# A two-helix binder for the Nu1 terminase subunit

The Nu1 subunit of terminase, a phage DNA packaging protein, presented a long helical surface on which hydrophobic side chains lay among polar and charged ones. A binder had to cover the former without stranding the latter away from water or a partner.

Target sequence: MKLYDSKAVARFLDITERRVRQLRDENVIAEVRPGLYNLKDTNHRYINYLRKRNPESEESISYNTERAKLVRAKRLNEELELKLRENQLHSTEDVETVMTDMLVNFRARLLAIPAKLAPILSKKTSQSEIAKILKSSIIDALNELSDFDKTFMTGEKHNETSHH

Starting minibinder, of 85 residues: GVDEIIEKIEEVLEELDEKLEKLFERKMEELREGAARITDDEDKRDFFEDFMEGFFEEVRKIVREAKKELLEVIDEVVEEAERRG

In silico complex, binder last:
Amino acid sequence: MKLYDSKAVARFLDITERRVRQLRDENVIAEVRPGLYNLKDTNHRYINYLRKRNPESEESISYNTERAKLVRAKRLNEELELKLRENQLHSTEDVETVMTDMLVNFRARLLAIPAKLAPILSKKTSQSEIAKILKSSIIDALNELSDFDKTFMTGEKHNETSHH
Amino acid sequence: GVDEIIEKIEEVLEELDEKLEKLFERKMEELREGAARITDDEDKRDFFEDFMEGFFEEVRKIVREAKKELLEVIDEVVEEAERRG
Repeated sequence: MKLYDSKAVARFLDITERRVRQLRDENVIAEVRPGLYNLKDTNHRYINYLRKRNPESEESISYNTERAKLVRAKRLNEELELKLRENQLHSTEDVETVMTDMLVNFRARLLAIPAKLAPILSKKTSQSEIAKILKSSIIDALNELSDFDKTFMTGEKHNETSHH
Repeated sequence: GVDEIIEKIEEVLEELDEKLEKLFERKMEELREGAARITDDEDKRDFFEDFMEGFFEEVRKIVREAKKELLEVIDEVVEEAERRG
């Protein structure tokens, strides 16, 4: 079981450390050990808390959370691109840093998927519509994760606004 | 219902996260061991580039496998809806 401190939890949920402490004090999320959290349990509890607290505003909460996670993921991906383009891989430590940043990016994107889906599935849509939404959302997210190699391996200039 | 669908999706994503973490740990060790055998700066840079290409390919393979698993979960949802319809 991997445990994370409040700074890591705040980063993954895209909230402040103060907000993490408030949620802990309100018993919305729980420490496994002093100052340490299970990220899956914490994310699950936080999503359920948001759904219970403001059911009519689920779309607004989901949109803001999804947008914030997307902006963070895009920024991290751009930072990785710049490191590779500048040929900053001079040492083992440089490569280790790039790999670590990639893992953080992937985890952030993976954790965003259930949060994106929860409000959509709660709208009592048909199973056919649910399947369609699941396919488009999951496939798009995973395709974005698997397409990073065009950016990192070739050093090609990115003059277009199209999906890469 | 919906909670069950979310749980199945979360299970696949947890497995994906675990596979990525294990891949990361193994590749980090390979990086350190491989780089330690190389003294020439240009050869080391070529090694880093080849290493990163191989690492990306292994990541893509794991992600593709998880995508197939998630599509199977989605197909199960459709099949259950047709049986209950």

All structures and effects on binding were computed by a predictive model, not measured. Below, mutated residues belong to the binder and their contact partners to the target.

## The flanks and hydrophobic face of the helix pair

Design 1, Glu14Gln, neutralized a glutamate that formed a salt bridge with target Lys40. Affinity was expected to stay about the same, and the mutation was not kept. Gln14 still touched Lys40, while binder Glu18 took over the salt bridge, probably compensating.

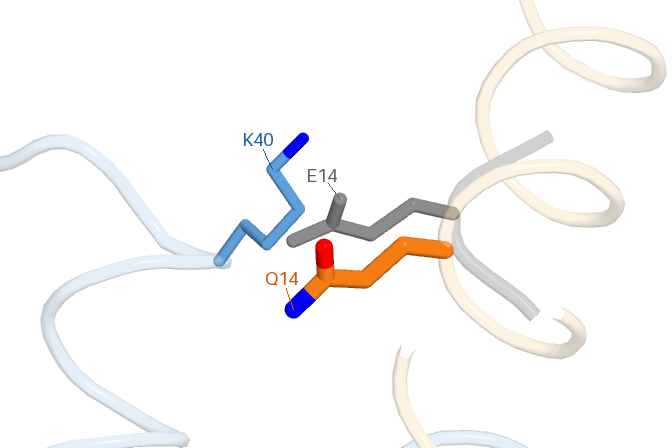
Glu14Gln beside target Lys40, with the old side chain gray, the new one orange and target residues blue. Here and below, any dashes link polar atoms that lie close in one sampled model; the text follows the consensus of the predictions, so the two can differ.

Design 2 combined Ile5Ala, Phe56Ile and Val63Ala. Ile5 had grazed Leu121 and Leu134, Phe56 had nestled among Met102, Phe148, Asp149, Phe152 and Met153, and Val63 had met Leu142. The set was expected to reduce affinity and was discarded. Ile56 retained only Phe148 and the alanines touched little, suggesting an underfilled interface.

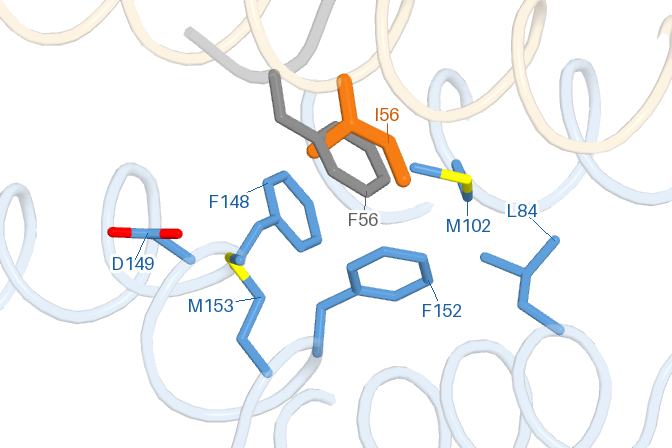
Phe56Ile among target Met102, Phe148 and Phe152.

In design 3, Val2Thr, Leu70Arg and Ile74Gln replaced residues that together covered Leu121, Leu134, Lys135 and Ile138. A large reduction in affinity was expected, so the starting design remained the best so far. The variant could not be placed reliably on the target, perhaps because polar groups were costly to bury there.

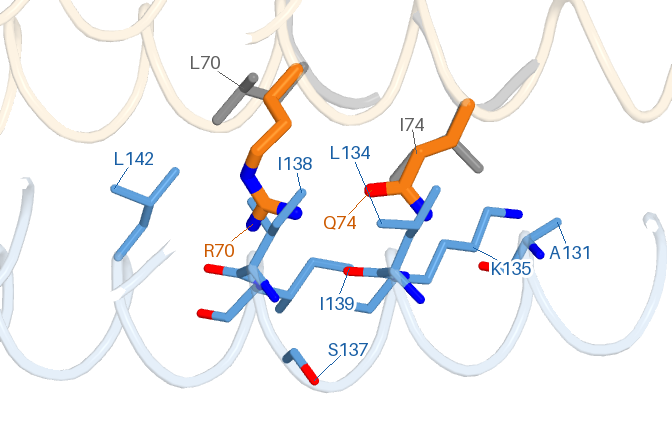
Ile74Gln and Leu70Arg, overlaid on the starting pose, near target Leu134, Lys135 and Ile138.

## Around target Met99 and Arg107

Design 4, Phe24His, altered a ring lying against Met99 and Leu103. It was expected to enhance affinity and became the best design so far. His24 kept both contacts, reached Lys2 and hydrogen-bonded to Thr100. Imidazole probably suited this mixed surface because it offered both a flat face and polar nitrogens.

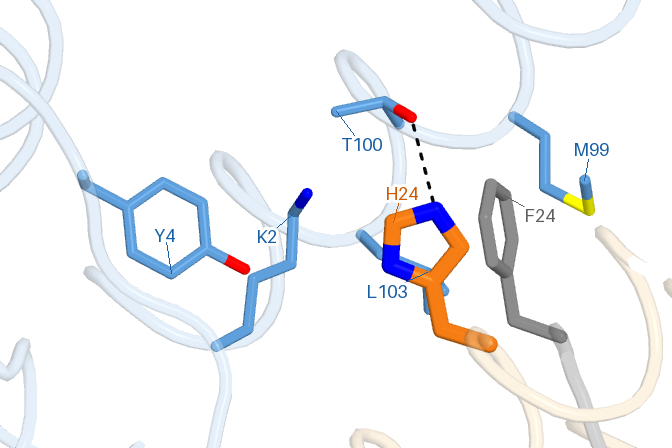
Phe24His with target Lys2, Met99, Thr100 and Leu103.

On that background, design 5 introduced Met52Arg where methionine touched Val95 and Met153. Expected affinity hardly moved, and methionine was retained. Arg52 lay against Met99 and Phe152, but binder His24, Lys27 and Met28 lost Met99, apparently an even exchange.

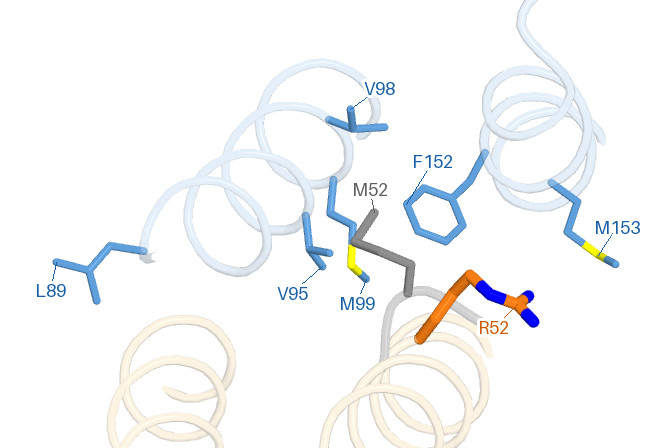
Met52Arg near target Val95, Met99, Phe152 and Met153.

Design 6 carried Leu13Phe, Asp17Arg and Glu49Tyr. Leu13 had contacted Pro114, Asp17 had touched Leu111 and paired with Arg107, and Glu49 had brushed Asn87 and Met153. Together they were expected to reduce affinity and were dropped. Phe13 gained hydrophobic contacts and Tyr49 stayed peripheral, but the salt bridge at position 17 vanished. Charge reversal beside target Arg107 was a plausible cause, though not tested alone.

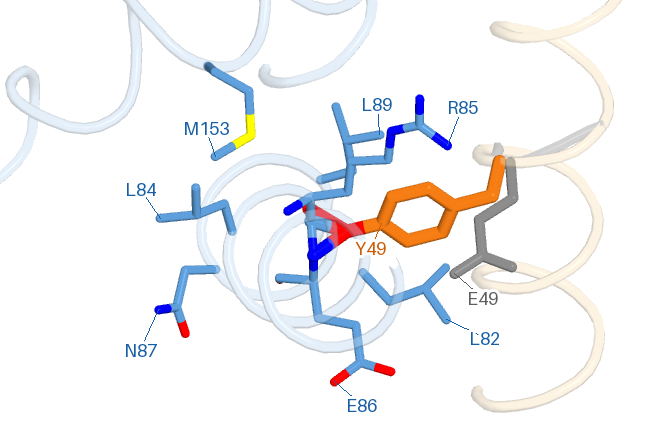
Glu49Tyr near target Leu84, Asn87 and Met153.

Leu31Val, in design 7, shortened a side chain resting on Thr92, Val95 and Glu96. No appreciable change in affinity was expected, and leucine stayed. Valine still covered Thr92 and Val95, which seemed sufficient.

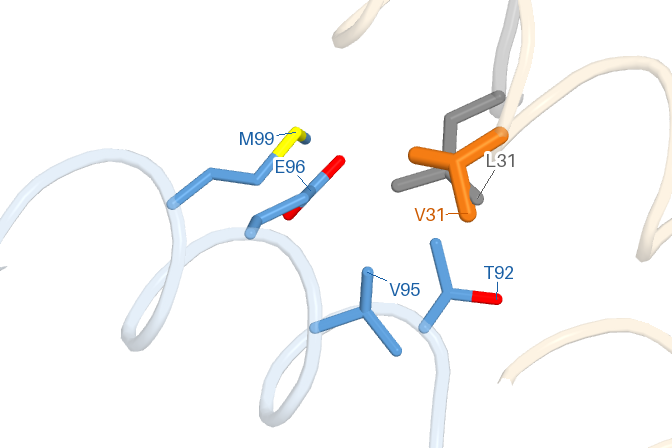
Leu31Val against target Thr92, Val95 and Glu96.

## The ends and middle of the interface

Design 8, Val77Ile, enlarged a residue touching Gln127 and Ile130. It left expected affinity much as before and was not adopted. Ile77 contacted only Gln127, so the extra carbon apparently found nothing useful to fill.

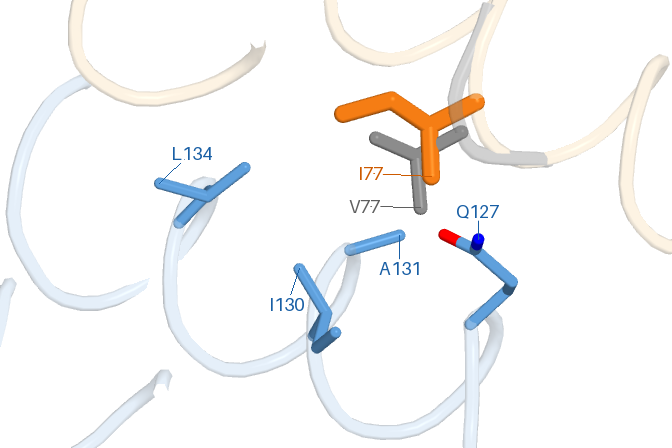
Val77Ile near target Gln127 and Ile130.

Design 9 joined Leu13Phe, Phe48Tyr and Val78Ala. Leu13 had met Pro114, Phe48 had covered Ser91, Thr92 and Val95, and Val78 had skimmed Ala131. Affinity was expected to be similar, and none was carried forward. Phe13 added Leu110 and Ile113, and Tyr48 hydrogen-bonded to Thr92. Losses elsewhere, including binder Phe56 against target Phe148, may have offset these gains.

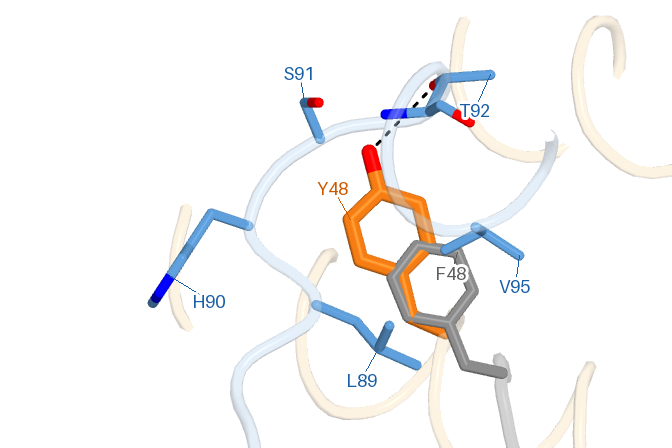
Phe48Tyr with target Leu89, Ser91, Thr92 and Val95.

Design 10 comprised Leu13Tyr, Glu21Ser and Phe55Val. Leu13 had touched Pro114, Glu21 had engaged Lys2 and Arg107, and Phe55 had spanned Met99 and Leu103. Reduced affinity was expected, and the set was rejected. Tyr13 reached further, but Ser21 merely grazed Arg107, Val55 lost Leu103, and the binder shifted. The two truncations may have removed support for the earlier pose.

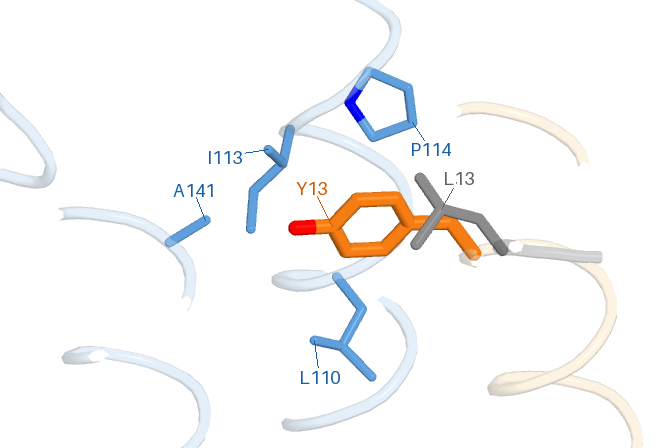
Leu13Tyr among target Leu110, Ile113, Pro114 and Ala141.

## The surface around target Val95

Design 11 placed Leu31Tyr at the contact with Thr92, Val95 and Glu96. This mutation was expected to reduce affinity greatly and was discarded. Tyr31 kept Thr92 and Val95, but binder Phe48 lost Ser91 and Thr92. Since valine had been tolerated, the bulky ring probably crowded its neighbor.

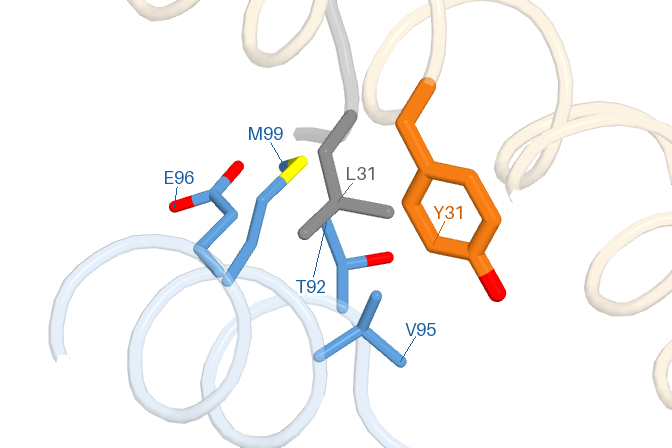
Leu31Tyr against target Thr92, Val95 and Glu96.

Design 12 combined Met52Leu, Val63Ser and Ile74Leu. Met52 had contacted Val95 and Met153; Val63, Phe106, Leu142 and Ser146; and Ile74, Ala131, Leu134 and Lys135. Expected affinity fell, and the mutations were dropped. Leu52 lost Met153, Leu74 lost Ala131, and Ser63 made only glancing contacts. As in design 2, shrinking position 63 may have contributed, although neither design isolated it.

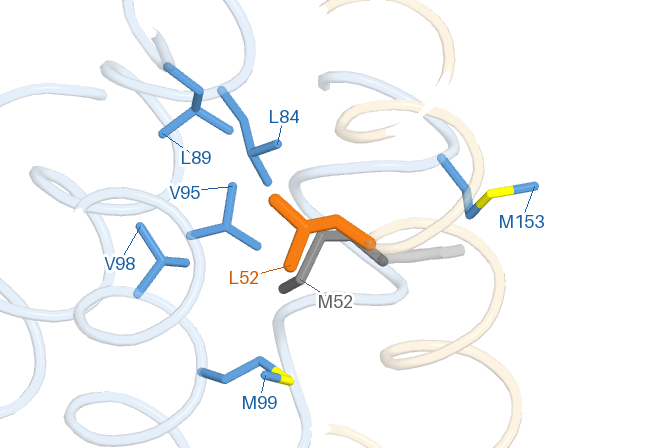
Met52Leu near target Val95, Met99 and Met153.

Phe51Tyr, in design 13, added a hydroxyl to a ring lying on Val95 and Met99. With affinity expected to be essentially unchanged, it was not kept. Tyr51 held only Val95, while binder Met52 picked up Leu89 and Met99, possibly in compensation.

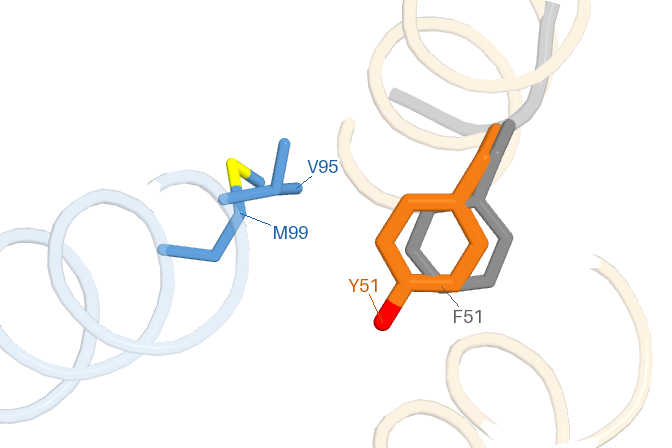
Phe51Tyr beside target Val95 and Met99.

Design 14 carried Met52Tyr, Phe56Leu and Ala81Val. Met52 had touched Val95 and Met153; Phe56, Met102, Phe148, Phe152 and Met153; and Ala81, Gln127. Little effect on affinity was expected, and the best design so far stood. Leu56 met only Asp149 and Val81 kept Gln127, while Tyr52 reached Leu80, Val98 and Met99. The new ring may have made up for the lost one.

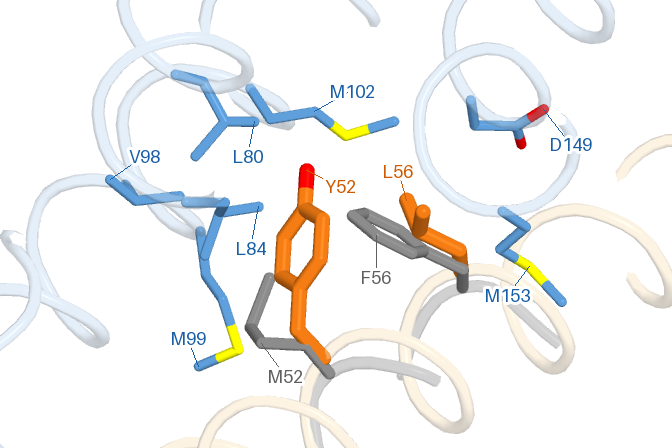
Met52Tyr and Phe56Leu near target Leu80, Val98, Met99 and Asp149.

## Target Pro114 and Thr92

Design 15 introduced Ile6Tyr, Arg45Asn and Val77Gln. Ile6 had rested on Pro114, Leu117 and Ala118, Arg45 on Asn87, and Val77 on Gln127 and Ile130. The combination was expected to enhance affinity and became the best design so far. Tyr6 kept the isoleucine's partners, added Leu121 and hydrogen-bonded to the Pro114 backbone. Asn45 only brushed the target and Gln77 had no lasting contact, which pointed toward Tyr6, but the three effects were not separated.

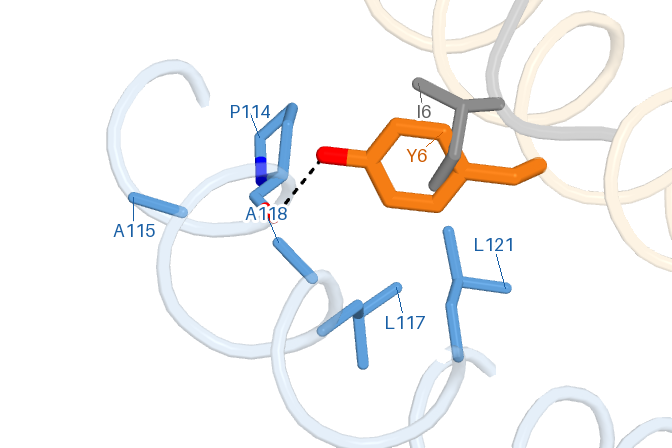
Ile6Tyr with target Pro114, Leu117, Ala118 and Leu121.

Design 16 added Phe48Tyr alone, at the ring covering Ser91, Thr92 and Val95. A reduction in affinity was expected, so phenylalanine stayed. Tyr48 kept these partners and hydrogen-bonded to Thr92, so the contacts did not explain the result. Any cost of burying the hydroxyl may have been masked by the different background in design 9.

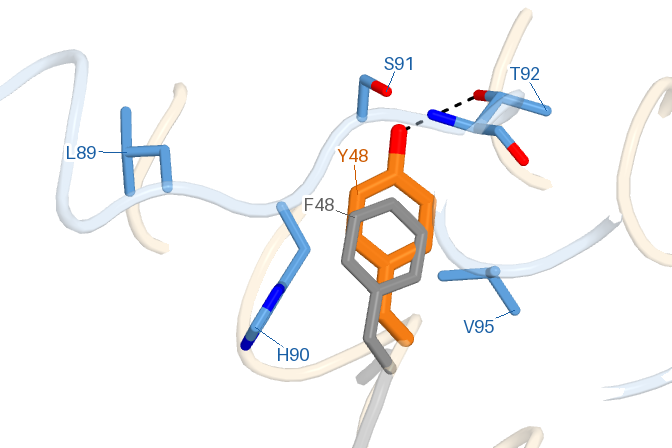
Phe48Tyr against target Ser91, Thr92 and Val95.

## The interface as a whole

Design 15, carrying Ile6Tyr, Phe24His, Arg45Asn and Val77Gln, was the best overall, with far higher expected affinity than the start.

Final sequence: GVDEIYEKIEEVLEELDEKLEKLHERKMEELREGAARITDDEDKNDFFEDFMEGFFEEVRKIVREAKKELLEVIDEQVEEAERRG

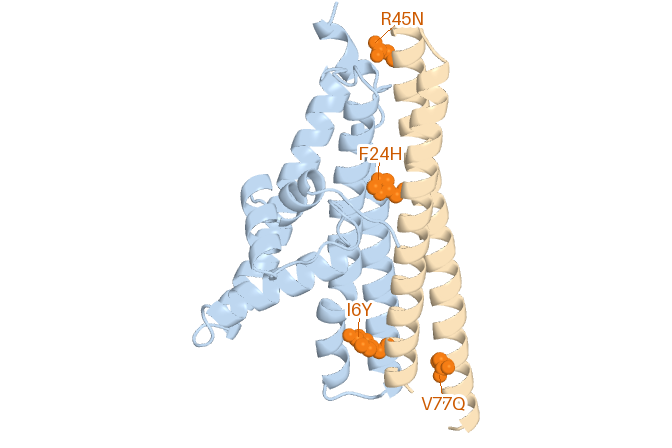
The final complex, with the target pale blue, the binder pale orange and side chains differing from the start as orange spheres.

The predictions favored a continuous hydrophobic face on the binder: Leu31, Phe48 and Phe51 around target Val95; Phe55, Phe56 and Val63 across target Met102, Phe106 and Phe148; and Leu70 and Ile74 near target Lys135 and Ile138. Alongside it, they favored acids at binder positions 17 and 21 facing target Arg107, and rings able both to pack and to hydrogen-bond, namely histidine at 24 and, less certainly, tyrosine at 6. Binder positions 14, 51, 52 and 77 tolerated the single substitutions tried.

The predictions disfavored tyrosine at 31 and, on its own, at 48. They also disfavored combinations that reversed the charge at 17, shrank 55 or 63, or made 70 and 74 polar.